Side-chain replacements in a minibinder against a DUF5606 protein

The binder covers a surface of strands, a short helix and acidic loops on the DUF5606 domain-containing protein from a Chitinophagaceae bacterium. All structures here are models, and every effect on binding is a prediction drawn from them, not a measurement.

Target sequence: MEYSQLVAVSGLSGLFELMSSKADGGIVRSLEDQSTRFVSTRVHQFSHLESIEVYTIRENVNLVEVFKAMEKATLPLPAEKDATAIRTYFKSVFPDMDFERVYDSDRKKMIKWFSQLKKANIELKLSEQE

Starting binder, 87 residues: QLSSYLLKKLFPPSLGLPKNVEELKKMIDRAAQEGLSFLLSKEEARKGRKIMRKARKKVFEFIKKNGKSDEGFKEFLKEIIEFLKEQ

This is the structural model for those sequences.
């Protein structure tokens, strides 16, 4: 399973593998519990994980660069519900982050998503050109 | 098509068109932070990312040439829209 096959779904926790899609939604598989479900575009926004960027104090960066910094830092992850610890963590790991435009909820997602990526042993790389 | 998707994502009817280069930059950055729909194929999403990077580069070049001045912005916006339509 590659990084490029993953999707984020608004309102749902964690990352999903896209199994199939059509105009009104898609069938996704949770990385958390491997369950499959249909998610409707009427209820959820869905994004290719590899297309998501993060606000910085300069230009946006691809989210994968934040994950790469987290992997390189080798620091223990803070508890997901501890917003202060999470903020301190990212101040150390990715200080260029725009902490005013990136909300606590966004950083919490990054912690959970990184944990899932490491558990699934997914290589942190974007699909090439094309 | 990908061009119509990108135009709608960058310039949703609810937000109207940007009035200056700062607003245009914010609209591009917002769209990129949201990410591209999984309804696009992986190839279309990769092309979309490239197109958005090119648009952002054009905005950077406009800002570099004009500073924070909005002189010529309306013509520049038309160029961006035409660039997106041609993709």
């Amino acid at each position: 399973m590659e990084y490029s096959q993953l999707v984020a779904v608004s309102g749902l926790s964690g990352l999903f593998e896209l199994m199939s899609s059509k105009a009104d939604g898609g069938i996704v598989r949770s990385l958390e519990d491997q369950s499959t479900r249909f998610v409707s575009t009427r209820v959820h926004q869905f994004s290719h994980l590899e297309s998501i960027e993060v606000y910085t104090i300069r230009e946006n960066v691809n989210l994968v660069e934040v994950f790469k910094a987290m992997e390189k830092a080798t620091l223990p992850l803070p508890a997901e519900k501890d917003a202060t610890a999470i903020r301190t963590y990212f101040k150390s790991v990715f200080p260029d982050m725009d902490f005013e435009r990136v909300y606590d909820s966004d950083r919490k997602k990054m912690i959970k998503w990184f944990s899932q990526l490491k558990k699934a042993n997914i290589e942190l790389k974007l699909s090439e050109q094309e | 098509q990908l061009s119509s998707y990108l135009l709608k994502k960058l310039f949703p009817p609810s937000l109207g068109l940007p009035k200056n280069v700062e607003e245009l930059k914010k609209m591009i950055d917002r769209a990129a932070q949201e990410g591209l729909s999984f309804l696009l194929s992986k190839e279309e999403a990769r092309k979309g990312r490239k197109i958005m990077r090119k648009a952002r580069k054009k905005v950077f070049e406009f800002i570099k040439k004009n500073g924070k001045s909005d002189e010529g912005f309306k013509e520049f916006l038309k160029e961006i829209i035409e660039f997106l339509k041609e993709q």

The binder's loop at residues 36 to 40 runs along the target strand carrying Phe46, Ser47 and His48. The binder's flanking helices, 2 and 3, reach target Glu53, Tyr55, Glu59 and Asn60. Each trial starts from, and is compared with, the best design so far, called the working design.

1. Gln replaces Glu34, which hydrogen-bonds through the backbone to target Ser47, and Phe60, with no steady target contact, changes to Tyr. Predicted affinity rises, and both replacements enter the working design. Gln34 keeps its bond, Tyr60 hydrogen-bonds to target Glu59, and binder Arg46 and Arg53 gain salt bridges to target Glu128 and Glu130. Either the added hydroxyl or the reduced negative charge near an acidic surface could be responsible.

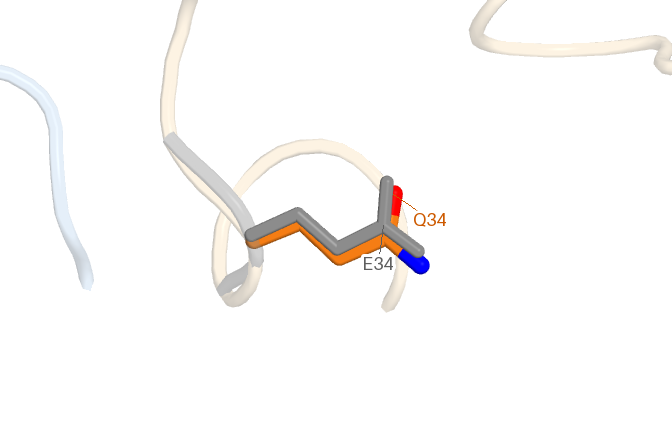
Glu34 to Gln, with the old side chain gray and the new one orange; target residues, blue in other close-ups, are too distant to appear. In every panel, a dashed line is a polar contact in that particular model; the text goes by what most predictions agree on, which may be fewer bonds.

2. The replacement is Ala32 to Lys in helix 2, where alanine rests against target Glu53 and shares a backbone hydrogen bond with it. Computed binding goes down sharply. The variant has no reliable placement on the target; lysine probably needs more room than this close approach allows, despite its complementary charge.

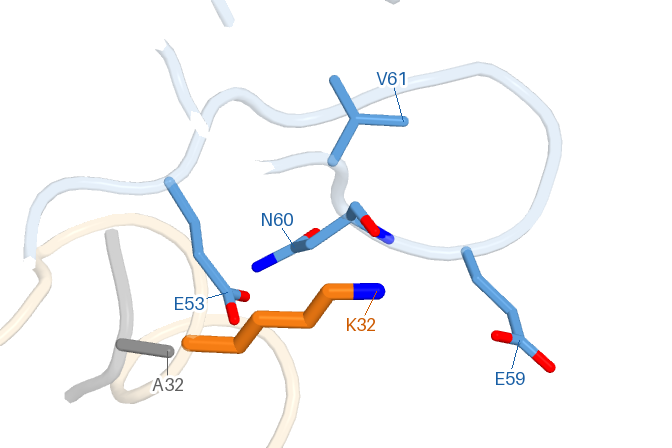
Ala32 to Lys, overlaid on the earlier pose near target Glu53, Glu59 and Asn60.

3. Asp29 to Arg comes with Leu36 to Phe. Asp29 touches target Asn60, while Leu36 lies against target Ser51 and makes backbone hydrogen bonds to it and His48. Predicted affinity falls steeply. Phe36 keeps those contacts, and Arg29 adds hydrogen bonds to target Thr56, Arg58 and Asn60 but approaches target Arg101. Charge repulsion or the bulkier ring may outweigh the new bonds.

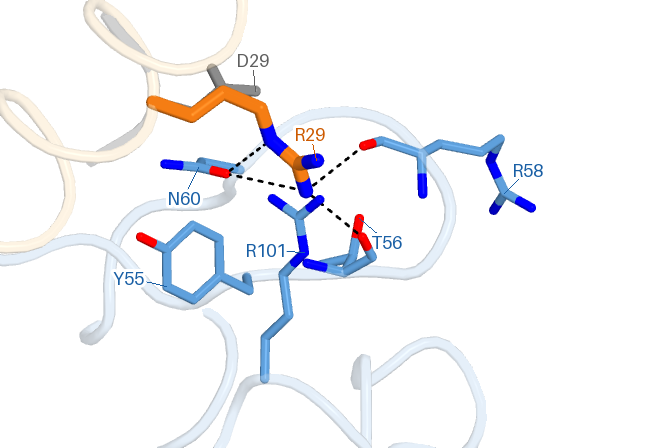
Asp29 to Arg, with target Tyr55, Thr56, Arg58, Asn60 and Arg101.

4. Gln33 to Lys is paired with Leu36 to Phe; the old side chains lean on target Tyr55 and Ser51, respectively. Computed binding goes down a long way, and the model cannot place the binder with confidence. Phe36 is shared with the previous trial, which casts suspicion on the ring without isolating it.

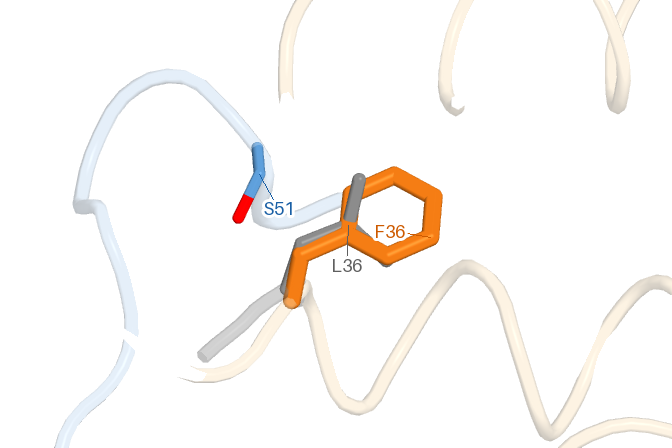
Leu36 to Phe, beside target Ser51.

5. Phe38 to Ala changes a loop residue that touches target Leu18, Ser21, Gly25, Gly26, Phe46 and His48. Predicted affinity rises, and Ala38 joins the working design. It keeps the backbone hydrogen bond with target Phe46 and nestles against Val7, Phe46 and Ser47. Binder Leu39 now reaches Phe46 too, although the two salt bridges from trial 1 disappear. A small side chain may let the loop settle better along the strand.

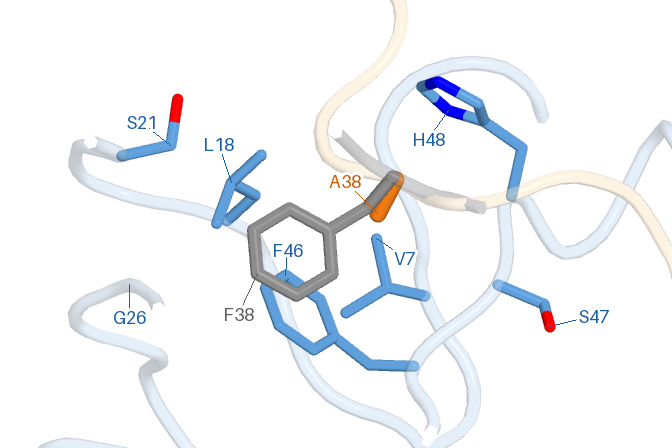
Phe38 to Ala, among target Val7, Leu18, Ser21, Phe46, Ser47 and His48.

6. Gln33 to Lys is combined with Arg53 to Lys. Gln33 touches target Tyr55, whereas binder Arg53 has no lasting target partner. Computed binding goes up, and both replacements are carried forward. Lys33 stays against Tyr55 and adds a salt bridge to target Asp106, while Lys53 has no steady contact. The bridge is the likelier cause, though neither replacement is tested alone.

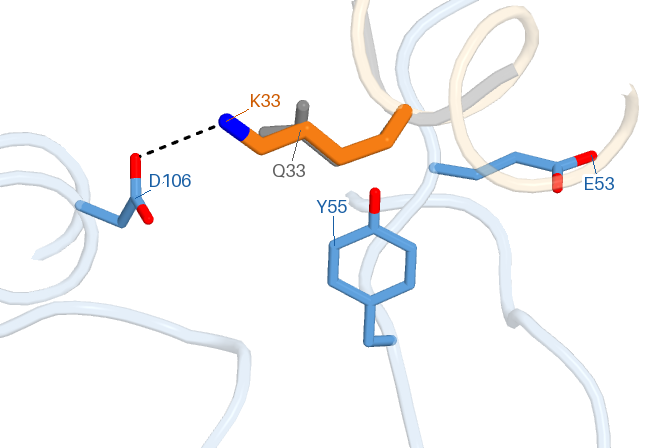
Gln33 to Lys, with target Glu53, Tyr55 and Asp106.

7. Lys33 to Tyr puts a neutral ring in place of the side chain that meets target Tyr55 and Asp106. Predicted affinity is about level, so Lys33 stays. Tyr33 contacts target Val54 and Tyr55 and hydrogen-bonds to Asp106, which plausibly makes up for the lost salt bridge.

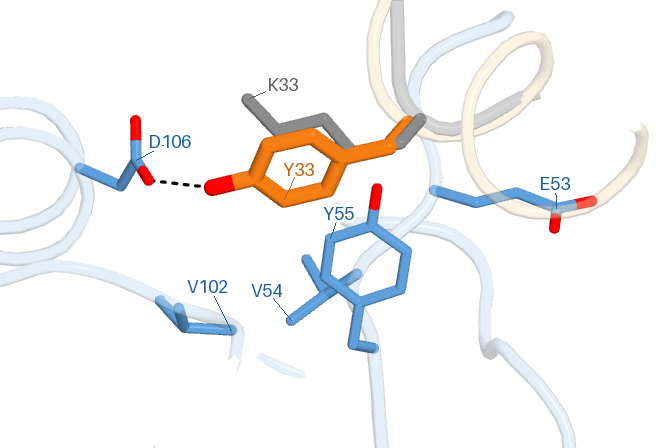
Lys33 to Tyr, with target Val54, Tyr55 and Asp106.

8. Ala32 to Lys and Arg56 to Pro alter two partners of target Glu53, one bonded through the backbone and one through a salt bridge. Predicted affinity falls heavily, and no dependable complex emerges. Lys32 was already damaging alone; proline cannot form the bridge and may also distort helix 3.

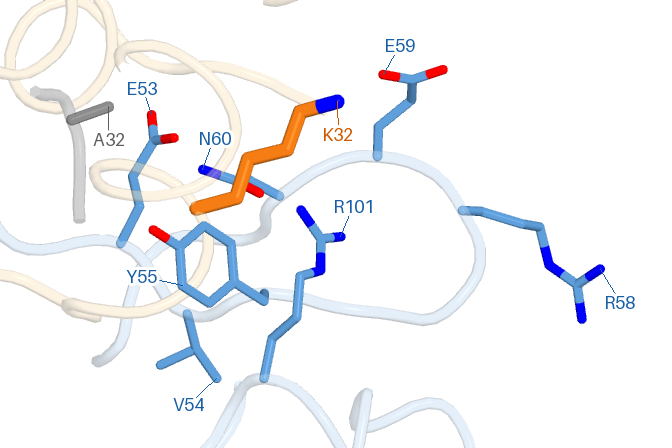
Ala32 to Lys, superimposed on the earlier pose near target Glu53, Tyr55 and Asn60.

9. Leu36 to Met accompanies Leu39 to Met. Leu36 sits against target Ser51, and Leu39 against target Gly25, Thr41 and Phe46. Computed binding is essentially unchanged, and the working design keeps both leucines. Met36 preserves its contacts and Met39 trades Gly25 for target Ser21, while binder Ala32 and Ser37 lose backbone hydrogen bonds. Flexible, nonpolar methionine appears to be a fair stand-in for leucine.

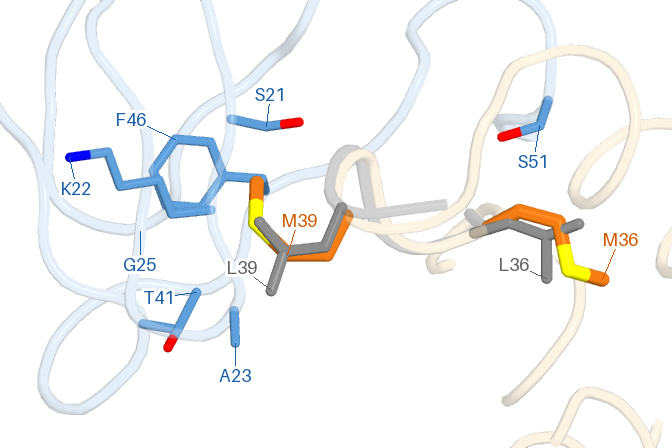
Leu39 to Met and Leu36 to Met, with target Ser21, Thr41, Phe46 and Ser51.

10. Arg30 to Leu comes with Ala38 to Gln. Arg30 only grazes target Tyr55, while Ala38 fits against target Val7, Phe46 and Ser47. Computed binding goes down greatly, leaving the binder's position uncertain. A polar amide may suit this largely nonpolar patch less than either alanine or phenylalanine, but losing the charge of Arg30 could also matter.

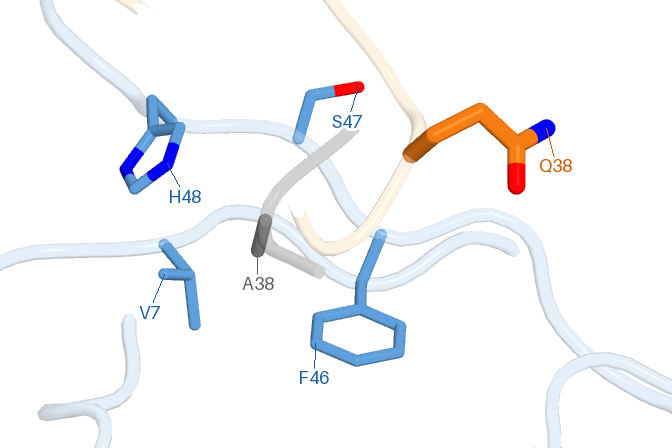
Ala38 to Gln, overlaid on the earlier pose with target Val7, Phe46, Ser47 and His48.

11. Arg49 to Gln changes a helix 3 residue lying against target Ser51. Predicted affinity holds roughly steady, and Arg49 is retained. Gln49 makes the same contact, suggesting that a positive charge is dispensable here.

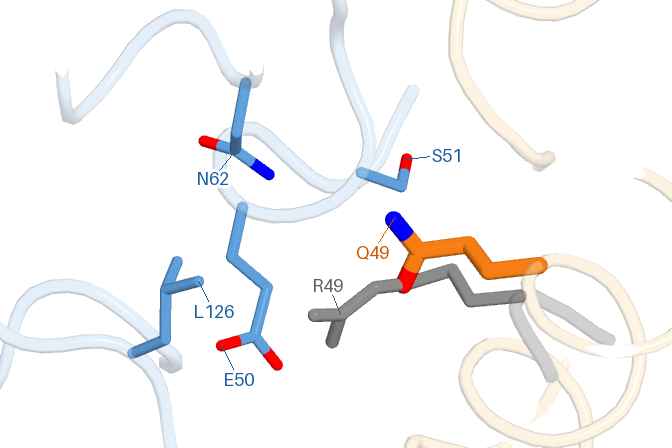
Arg49 to Gln, with target Glu50, Ser51, Asn62 and Leu126.

12. Leu40 to Asn alters a loop residue with a backbone hydrogen bond to target His48. Predicted affinity falls far, and the model finds no convincing arrangement. A backbone contact alone does not explain this; the leucine side chain may help hold the binder's loop in shape.

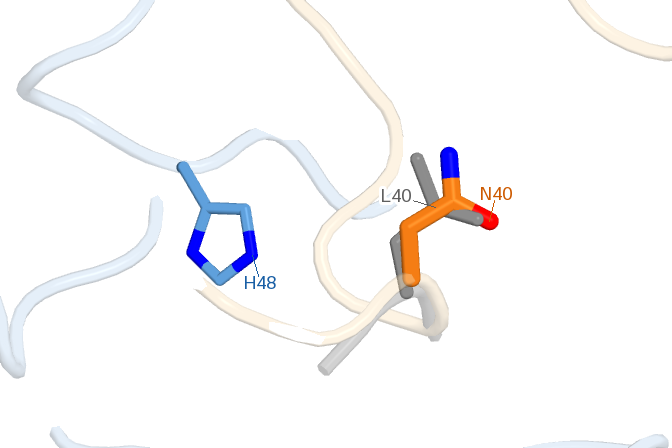
Leu40 to Asn, beside target His48.

13. Lys33 to Ile and Leu36 to Ser are tried together. Lys33 meets target Tyr55 and Asp106, and Leu36 meets target His48 and Ser51. Computed binding goes down steeply, with no trustworthy contacts to inspect. Isoleucine cannot bond to the Asp106 carboxylate and serine offers little nonpolar surface, so either could contribute.

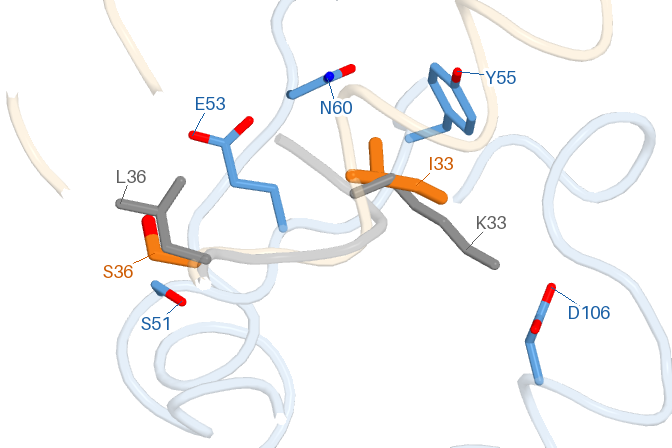
Lys33 to Ile and Leu36 to Ser, with target Ser51, Tyr55 and Asp106.

14. Arg56 to Ser shortens the side chain that forms a salt bridge with target Glu53. Predicted affinity falls sharply. Ser56 has no steady partner, and binder Asp29 leaves target Asn60 for Arg101. This single replacement suggests that the bridge helps anchor the helices in position.

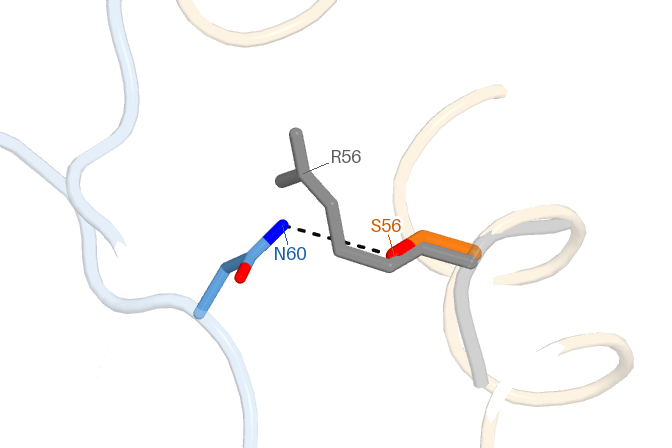
Arg56 to Ser near target Asn60, with the old binder overlaid on the new pose.

15. Asp29 to Ser is paired with Arg49 to Glu. Asp29 touches target Tyr55 and Asn60, and Arg49 touches target Ser51. Computed binding goes down by a wide margin, and the complex is poorly defined. Since neutral Gln49 was tolerated, repulsion between Glu49 and nearby target Glu50 is plausible, as is a cost from losing Asp29.

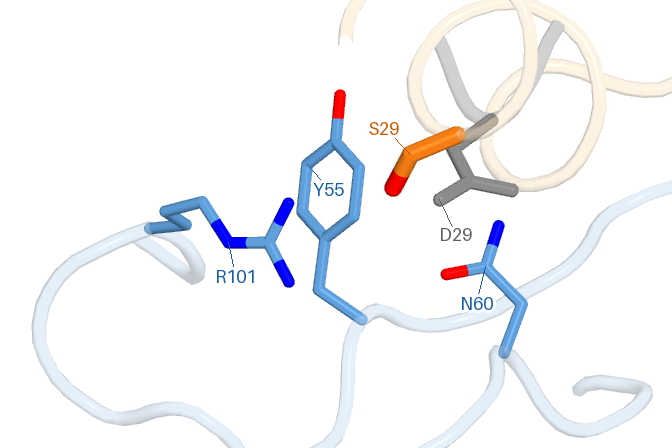
Asp29 to Ser, laid over the earlier pose with target Tyr55, Asn60 and Arg101.

16. Gln34 to Glu comes with Leu36 to Lys. Gln34 has a backbone bond to target Ser47, and Leu36 contacts target His48 and Ser51. Predicted affinity falls greatly, and the binder has no settled position. The starting design docked with Glu34, so a charge at the normally nonpolar position 36 is the stronger suspect.

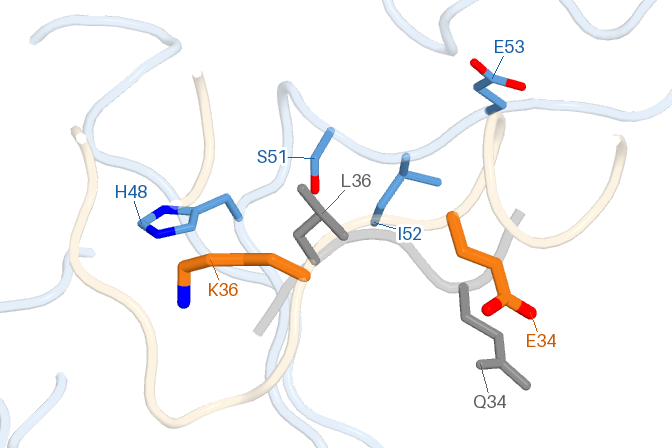
Leu36 to Lys and Gln34 to Glu, overlaid on the earlier pose with target His48, Ser51, Ile52 and Glu53.

17. Asp29 to Gln and Lys33 to Leu change two neighbours of target Tyr55, which also contact target Asn60 and Asp106, respectively. Computed binding goes down heavily, without a reliable model of the complex. Leucine, like isoleucine, offers Asp106 no polar partner, though the longer Gln29 may share the blame.

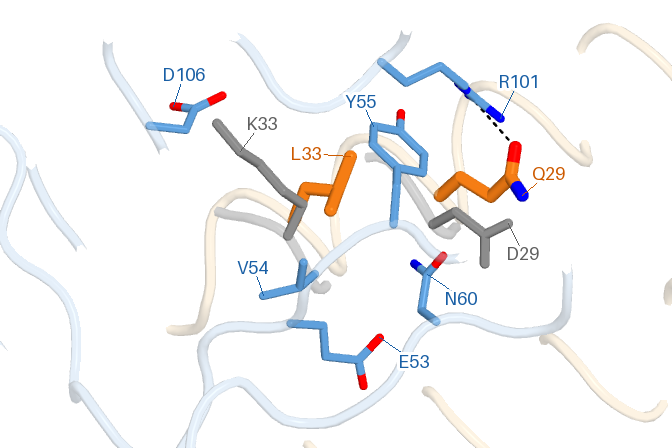
Lys33 to Leu and Asp29 to Gln, with target Tyr55, Asn60, Arg101 and Asp106.

The best design overall is the working design from trial 6, carrying Glu34 to Gln, Phe60 to Tyr, Phe38 to Ala, Gln33 to Lys and Arg53 to Lys. Its predicted affinity is far above that of the start, and its interface is modelled with confidence.

Final binder: QLSSYLLKKLFPPSLGLPKNVEELKKMIDRAAKQGLSALLSKEEARKGRKIMKKARKKVYEFIKKNGKSDEGFKEFLKEIIEFLKEQ

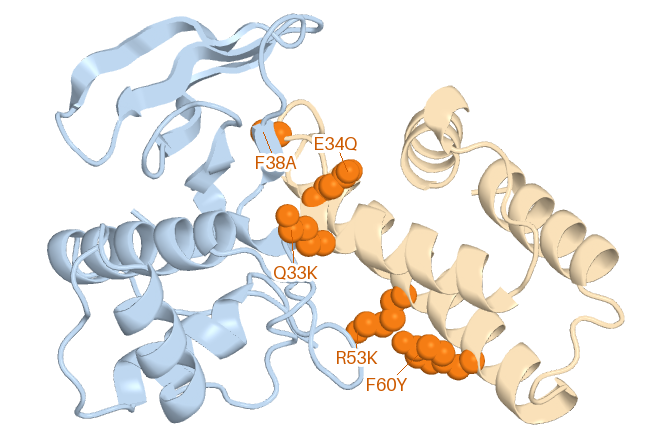
The final complex, with the target pale blue, the binder pale orange and the side chains that differ from the start as orange spheres.

The predictions favor a binder whose loop, residues 36 to 40, hydrogen-bonds through its backbone along target Phe46 to His48. In that loop they prefer small alanine to phenylalanine at 38, accept leucine or methionine at 36 and 39, and favor leucine over asparagine at 40. On the binder's helices, they favor Ala32 and Arg56 against target Glu53, and a residue at 33, such as lysine or tyrosine, that can both lie on target Tyr55 and bond to Asp106. Binder Gln34 and Tyr60 are favored as a pair, and position 49 accepts arginine or glutamine.

The clearest binder residues to avoid are Lys32, Asn40 and Ser56, each of which alone sharply lowers predicted affinity. Other warnings come only from paired replacements and are less certain: aromatic, polar or charged residues at 36, purely aliphatic ones at 33, glutamine at 38, glutamate at 49, proline at 56, and giving up Asp29.